Researcher: The target is phosphoribosyl-AMP cyclohydrolase.

Target sequence: MQLKTLVTATALGLGLGTAGLANATEVTHLGGDITEEQVLEAQRAWGDALVAISNTYEAEGIEAASALAEEIIASAYGYDMGPVLFKPTLAEAPQTFRTTPEGALAYFVGHSDEYSEDSGFALKGWQEVTIDNAAIFISGDTALTMGNVSILDADGNTTTVDKTWGFHLDDEGALRIVLHHSSLPFTGDE

Starting minibinder: EIVYVPKKFLLSKDFFKAIRKKYKGANSFALAIDLILKAQEILKNPDWKKNLVEYKGKEYVKVKKD

Predicted complex (target, then binder):
């Protein structure tokens, strides 16, 4: 386990010498009380929350899913601290940026007259979210990450996006999402 | 630790709020989500009645917390 350095390796099962070095997350820590473990837990909890909303939609329908999503957004995102810098992958112009909790809710569960193009990203039957950070930068009360998020659907297909996160500590010591930018990887289509 | 959750609250915002109130602190969000997912997984399993208990005429699901 790597707590404060760039490389984590397990001596057992890695007697081949080089197998574990290619995937190390680069971590920078310039002070403050945020730990890498807190950042990873906040990211995992976000992914698990997405799956929980999908499960609730399938089991209980849109009213229940929307109610749960609203509570999750209020808890995970820092909308009570200021505008959240949220540009989700599937948001279309001219309503690309979701700097209010209403805009975020619409993105995740749709069914909004104001955001009529939203289909509800959280309603797509997501089964599992995997997060693979390329780098984590921690300083003071803020943590920034950049990496991939891979999301498994019910058909066994995985969608992978490039994702940048910004977290900030709230008054209770919890990490709140204050920046959330997501895009499809550039493919160089002709 | 084992937590007993009313069956009818497993997929509602009231359950999410109750867990966050009971387990205050920096990690209460992650704990609440983890418990919701574990409960949802238990309810999907055909054998979920092995974790079903009755207390004062109401049904509960036993959920192991991390």
């Amino acid at each position: 386990m790597q707590l404060k350095t760039l490389v984590t390796a397990t001596a057992l099962g890695l007697g081949l010498g080089t197998a574990g070095l290619a995937n190390a997350t680069e971590v920078t820590h310039l002070g403050g009380d945020i730990t890498e473990e807190q950042v990873l837990e906040a990211q995992r909890a976000w992914g698990d929350a997405l799956v929980a909303i999908s499960n609730t939609y399938e089991a209980e329908g849109i009213e229940a899913a929307s109610a749960l999503a609203e509570e999750i957004i209020a808890s995970a995102y820092g909308y009570d601290m200021g505008p959240v810098l949220f540009k989700p992958t599937l948001a279309e112009a001219p309503q690309t940026f979701r700097t209010t909790p209403e805009g975020a809710l619409a993105y995740f569960v749709g069914h909004s007259d104001e955001y009529s193009e939203d289909s509800g990203f959280a309603l797509k039957g997501w089964q599992e979210v995997t997060i693979d950070n390329a780098a984590i930068f921690i300083s003071g009360d803020t943590a920034l990450t950049m990496g991939n998020v891979s999301i498994l659907d019910a058909d066994g297909n995985t969608t992978t996006v490039d994702k940048t996160w910004g977290f900030h500590l709230d008054d209770e010591g919890a990490l709140r999402i204050v920046l959330h930018h997501s895009s499809l990887p550039f493919t160089g289509d002709e | 630790e084992i937590v007993y959750v009313p069956k009818k609250f497993l997929l509602s915002k009231d359950f999410f709020k109750a867990i966050r109130k009971k387990y205050k602190g920096a990690n209460s969000f992650a704990l609440a989500i983890d418990l919701i997912l574990k409960a949802q997984e238990i309810l999907k399993n055909p054998d979920w009645k092995k974790n079903l208990v009755e207390y004062k005429g109401k049904e509960y699901v036993k959920v192991k917390k991390d």

Modeller: The structures and the outcomes scored at their interfaces are all computational predictions, not measurements.

Researcher: What do the binder mutations K17E and A26N do?

Modeller: Predicted affinity decreases sharply. Binder Lys17, in helix 1, rests against target Glu71, so a glutamate there may be repelled. Ala26, in a binder loop, only grazes target Glu172, Gly173 and Ala174. This candidate cannot be placed reliably, leaving its contacts unknown, and the starting design remains the parent.

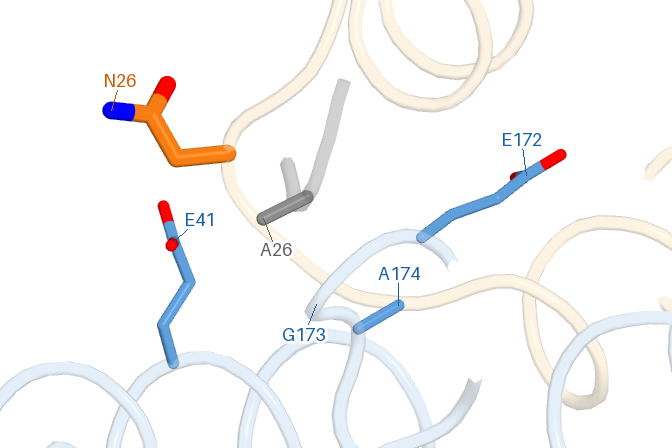
A26N laid onto the parent's pose, with the old side chain gray, the new one orange, and target Glu41, Glu172, Gly173 and Ala174 blue. The close-ups each come from a single predicted structure, whose polar contacts are dashed; the text goes by what most predictions agree on, which may be fewer bonds.

Researcher: What about F29N with K44R?

Modeller: That is expected to be a much weaker binder, with no dependable pose. In the parent's helix 2, Phe29 sits against target Ala45, Ile72, Ser75 and Ala76, while Lys44 hydrogen-bonds to target Asn55. A small, polar asparagine probably suits that mostly nonpolar patch poorly, though K44R could also contribute.

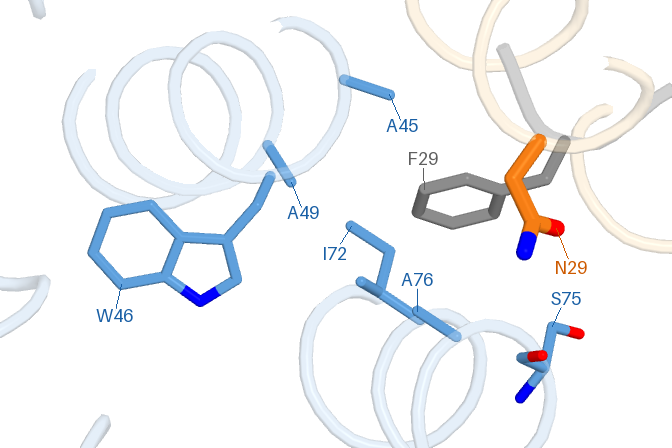
F29N with target Ala45, Trp46, Ala49, Ile72, Ser75 and Ala76.

Researcher: And A26I with Q40Y?

Modeller: Predicted affinity is far lower. Binder Gln40, in helix 2, hydrogen-bonds to target Asn55, Thr56 and the backbone of Ala52. A bulky tyrosine is unlikely to reproduce the amide's bonding geometry, and isoleucine also enlarges loop position 26. The candidate's placement is too uncertain to show either effect.

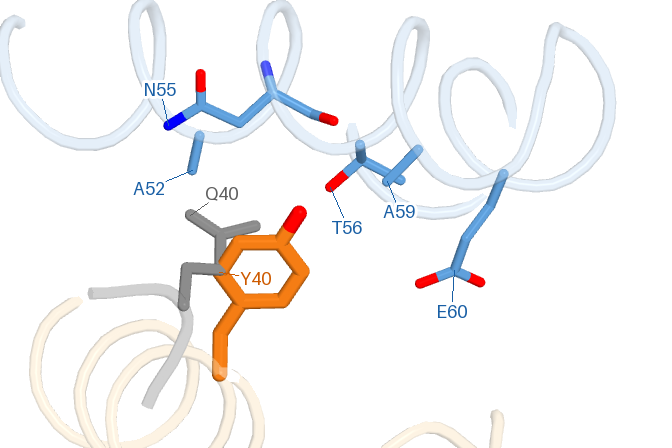
Q40Y with target Ala52, Asn55, Thr56, Ala59 and Glu60.

Researcher: How do V5I and L37I fare?

Modeller: Predicted affinity is essentially unchanged, so the parent stays. In binder helix 2, Ile37 meets target Asp48, Val51 and Ala52 as leucine does, suggesting that a similar aliphatic side chain fits. Position 5, in strand 1, has no consistent target contact either way. The pose shifts, and binder Lys13 leaves target Ala67.

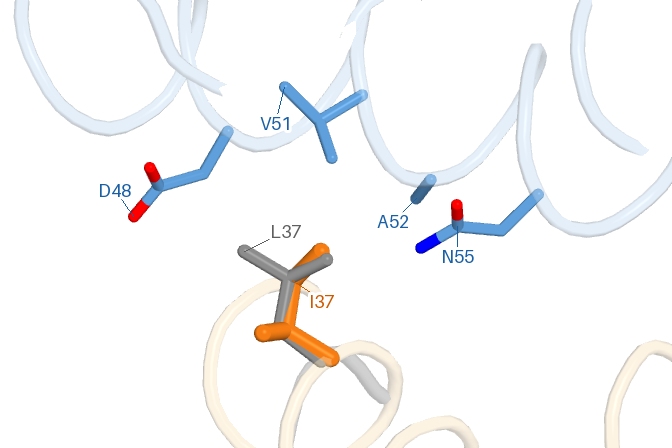
L37I with target Asp48, Val51, Ala52 and Asn55.

Researcher: What happens with F16I and W48Y?

Modeller: Predicted affinity increases greatly, and this candidate becomes the parent. In binder helix 1, Phe16 lies against target Glu71, Ile72 and Ser75, whereas Ile16 just brushes Ser75. Loop position 48 makes no lasting contact before or after.

Binder Phe9 gains contact with target Ala67, and binder Asn27 with target Glu41. Meanwhile, binder Leu11, Lys13 and Lys17 lose their packing against target Glu60, Ala67 and Glu71, respectively. The smaller side chain may let the helix settle differently, but the contacts do not clearly explain the gain, and neither mutation is isolated.

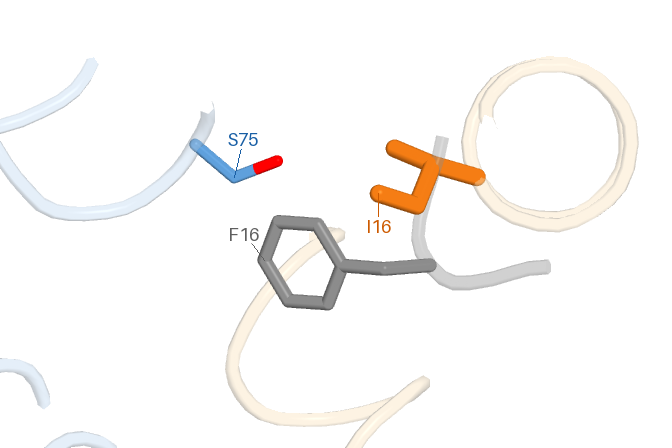
F16I with target Ser75, the old binder laid onto the new pose.

Researcher: What do K13E and K44E do?

Modeller: They are expected to reduce affinity severely, and no reliable pose emerges. The parent's Lys13, in helix 1, leans on target Glu71, while its Lys44 now only skims target Asn55. Turning both lysines into glutamates plausibly creates repulsion from this acidic surface.

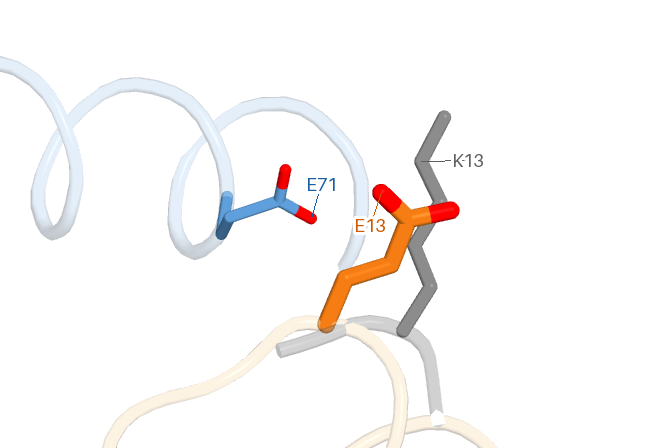
K13E laid onto the parent's pose, with target Glu71.

Researcher: How about N27R and Q40L?

Modeller: The candidate is far inferior by the score. In binder helix 2, Arg27 keeps asparagine's contact with target Glu41 and adds a salt bridge. Binder Leu40 still touches target Asn55, but its nonpolar side chain cannot hydrogen-bond to Ala52, Asn55 or Thr56. Binder Phe9 also leaves target Ala67. These losses seem to outweigh any benefit from the charge pair.

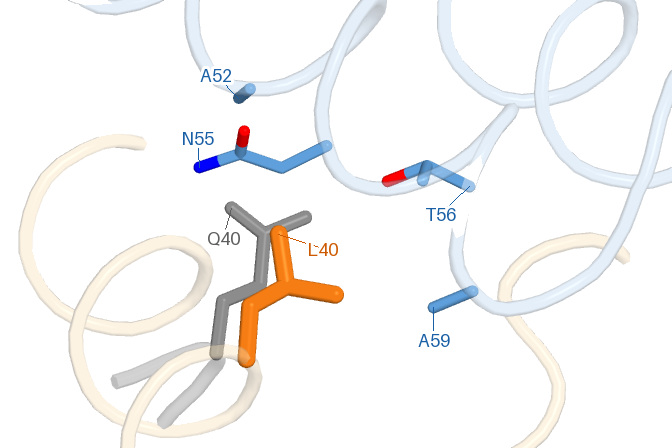
Q40L with target Ala52, Asn55, Thr56 and Ala59.

Researcher: And K7A with L37N?

Modeller: Predicted affinity decreases. Binder Asn37 hydrogen-bonds to the backbone of target Asp48 but gives up leucine's packing against Asp48, Val51 and Ala52, probably a poor exchange given the cost of stripping water from an amide. Loop position 7 grazes target Glu60 either way.

Elsewhere, binder Gln40 loses its packing against target Asn55. Binder Phe9 gains a backbone hydrogen bond to target Glu60 and contact with Leu68, and binder Leu10 reaches target Ala64, but these do not rescue the candidate.

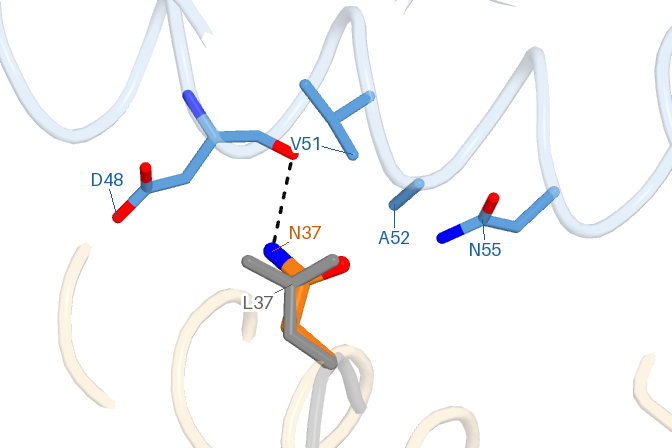
L37N with target Asp48, Val51, Ala52 and Asn55.

Researcher: What comes of combining K13R, L37I and Q40Y?

Modeller: Predicted affinity is much lower, and the binding arrangement is unresolved. Arginine retains the charge that binder Lys13 holds beside target Glu71, and L37I appears tolerated in the earlier parent. That makes the loss of Gln40's hydrogen bonds the likeliest cause, though an unproven one.

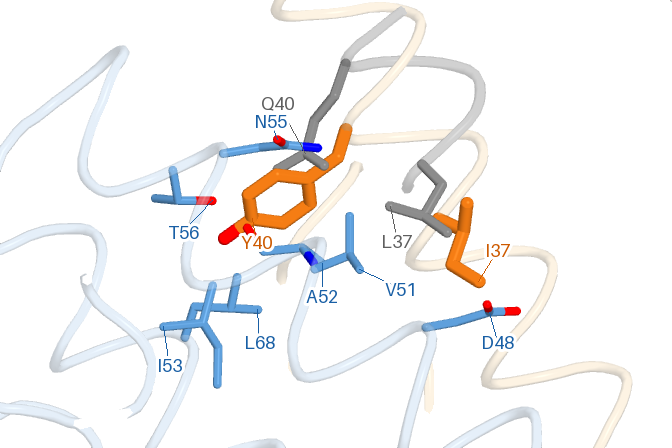
Q40Y and L37I laid onto the parent's pose, with target Asp48, Val51, Ala52, Asn55 and Thr56.

Researcher: What if L37I comes with Q40R?

Modeller: This is expected to be a far weaker binder. Arginine can donate hydrogen bonds, but it is longer than glutamine and lacks the amide oxygen that accepts them, so it may fit target Ala52, Asn55 and Thr56 badly. Without a trustworthy pose, neither new side chain's contacts are known.

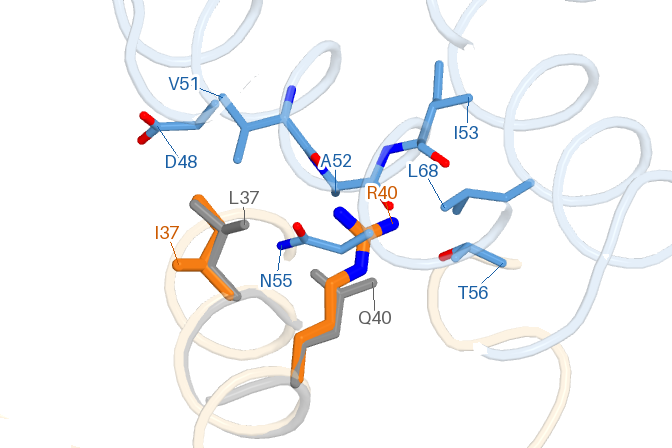
Q40R and L37I laid onto the parent's pose, with target Asp48, Val51, Ala52, Asn55 and Thr56.

Researcher: How do N27K, I36Y and L37Y fare?

Modeller: Predicted affinity decreases steeply, and the binder has no clear placement. In the parent's helix 2, Asn27 meets target Glu41, Ile36 grazes target Ala52, and Leu37 sits against that same target helix. Lysine could suit Glu41, so crowding by the adjacent tyrosines is the more plausible problem.

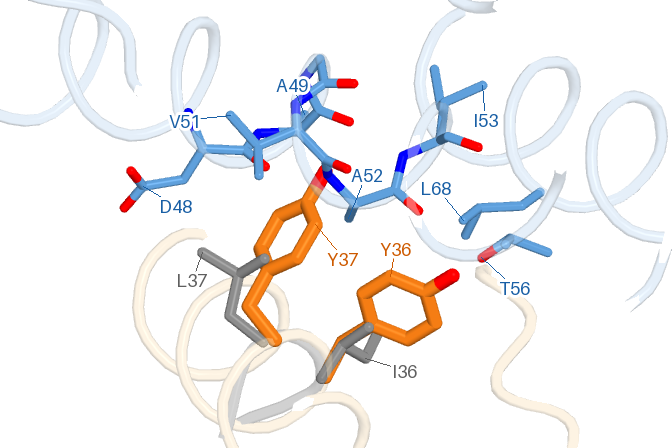
L37Y and I36Y laid onto the parent's pose, with target Asp48, Val51, Ala52 and Leu68.

Researcher: And K13M with Q40T?

Modeller: By the score, it is greatly inferior. Binder Thr40 keeps packing and hydrogen bonding with target Asn55 but loses the bonds to Ala52 and Thr56, probably because it is too short. Binder Met13 lacks lysine's charge and scarcely reaches target Glu71. A new contact between binder Ile36 and target Leu68 does not compensate.

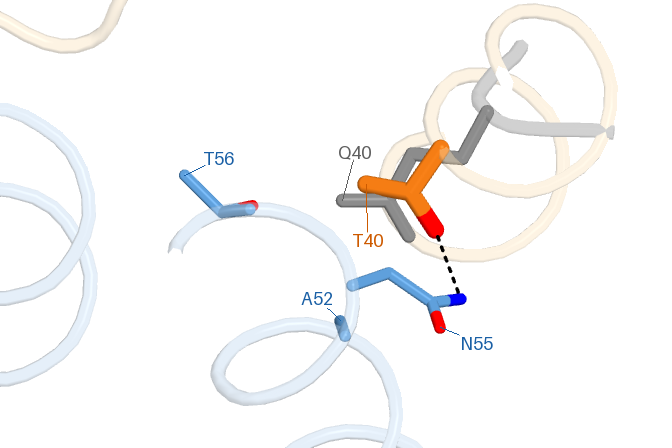
Q40T with target Ala52, Asn55 and Thr56.

Researcher: What do K7L, F9G and S12L do?

Modeller: Together they are expected to enhance affinity greatly, making this the new parent. In binder helix 1, Gly9 trades phenylalanine's packing against target Ala64 and Ala67 for a backbone hydrogen bond to Glu60. Binder Leu12 lies against target Leu68, whereas serine only brushes Glu71. Position 7 still just skims target Glu60.

Binder Leu10 also gains contact with target Glu63 and Ala64, and binder Lys17 returns to target Glu71. Removing the ring may allow a closer approach while Leu12 adds hydrophobic contact, but the credit belongs to the set.

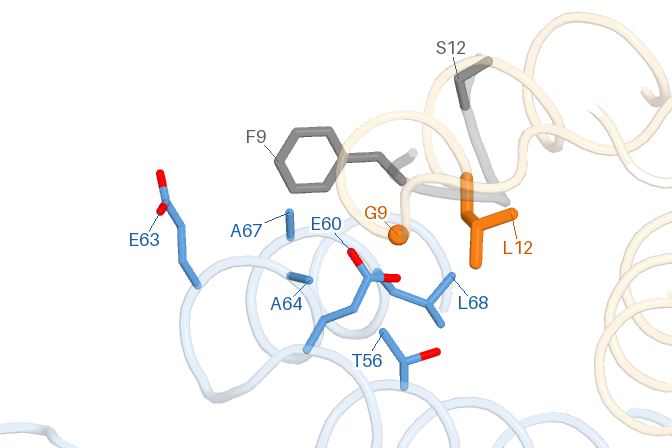
F9G and S12L with target Thr56, Glu60, Glu63, Ala64, Ala67 and Leu68.

Researcher: What about G9A, L10A and Q40G?

Modeller: Predicted affinity is far lower. Binder Ala9 keeps the backbone bond to target Glu60 and adds packing there, but binder Ala10 loses target Glu63 and Ala64, merely grazing Glu60. Gly40 has no stable target contact, and binder Lys17 loses its salt bridge to target Glu71. Trimming positions 10 and 40 probably costs the most.

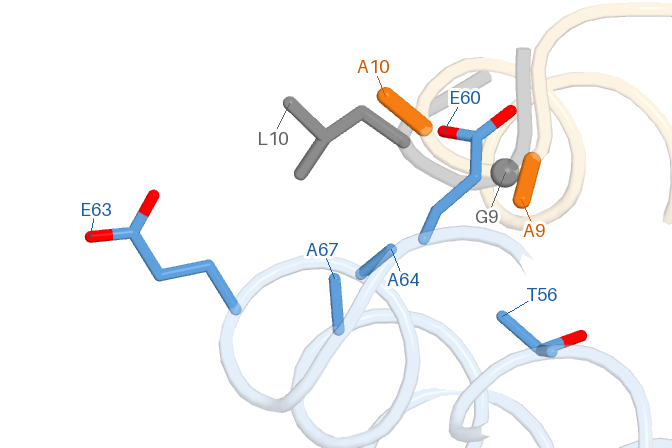
G9A and L10A with target Thr56, Glu60, Glu63, Ala64 and Ala67.

Researcher: And L10Y with L37P?

Modeller: The pair is expected to reduce affinity sharply. Binder Tyr10 leaves target Glu63 and hardly reaches Ala64, while binder Pro37 retains only target Ala52 and may distort helix 2. The pose shifts, breaking binder Lys17's salt bridge to target Glu71 and binder Gln40's packing against target Ala52.

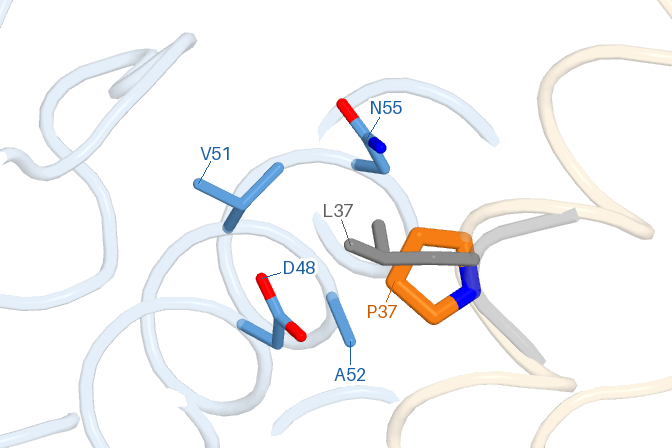
L37P with target Asp48, Val51, Ala52 and Asn55.

Researcher: Which design is best overall?

Modeller: The one carrying K7L, F9G, S12L, F16I and W48Y. Its predicted affinity is far higher than the starting design's, and its interface is modelled with confidence.

Final sequence: EIVYVPLKGLLLKDFIKAIRKKYKGANSFALAIDLILKAQEILKNPDYKKNLVEYKGKEYVKVKKD

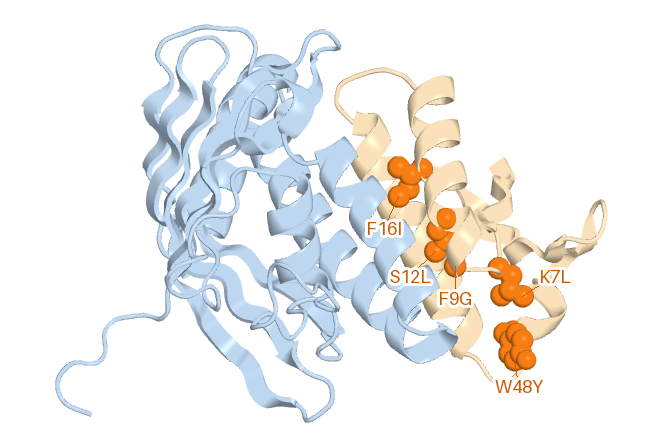
The whole final complex, with the target pale blue, the binder pale orange and side chains that differ from the start as orange spheres.

Researcher: What does this target want from a binder?

Modeller: Every candidate combines mutations, so preferences at single positions are inferences. On binder helix 2, the predictions favor glutamine at 40, bonding to target Ala52, Asn55 and Thr56, and leucine or perhaps isoleucine at 37. Binder Phe29 and Ile33 supply hydrophobic packing around target Ile72, and the amide of binder Asn27 hydrogen-bonds to target Glu41.

On helix 1, they favor a small residue at 9 with its backbone bonded to target Glu60, leucines at 10 and 12 against target Ala64 and Leu68, and Ile16 with positively charged Lys13 and Lys17 around target Glu71.

They disfavor replacing Gln40, putting a small polar residue at 29, using asparagine, tyrosine or proline at 37, and turning interface lysines into glutamates. Like charges remain close together, binder Arg20 near target Arg176 and binder Asp34 near target Asp48, but whether relieving them helps is untested.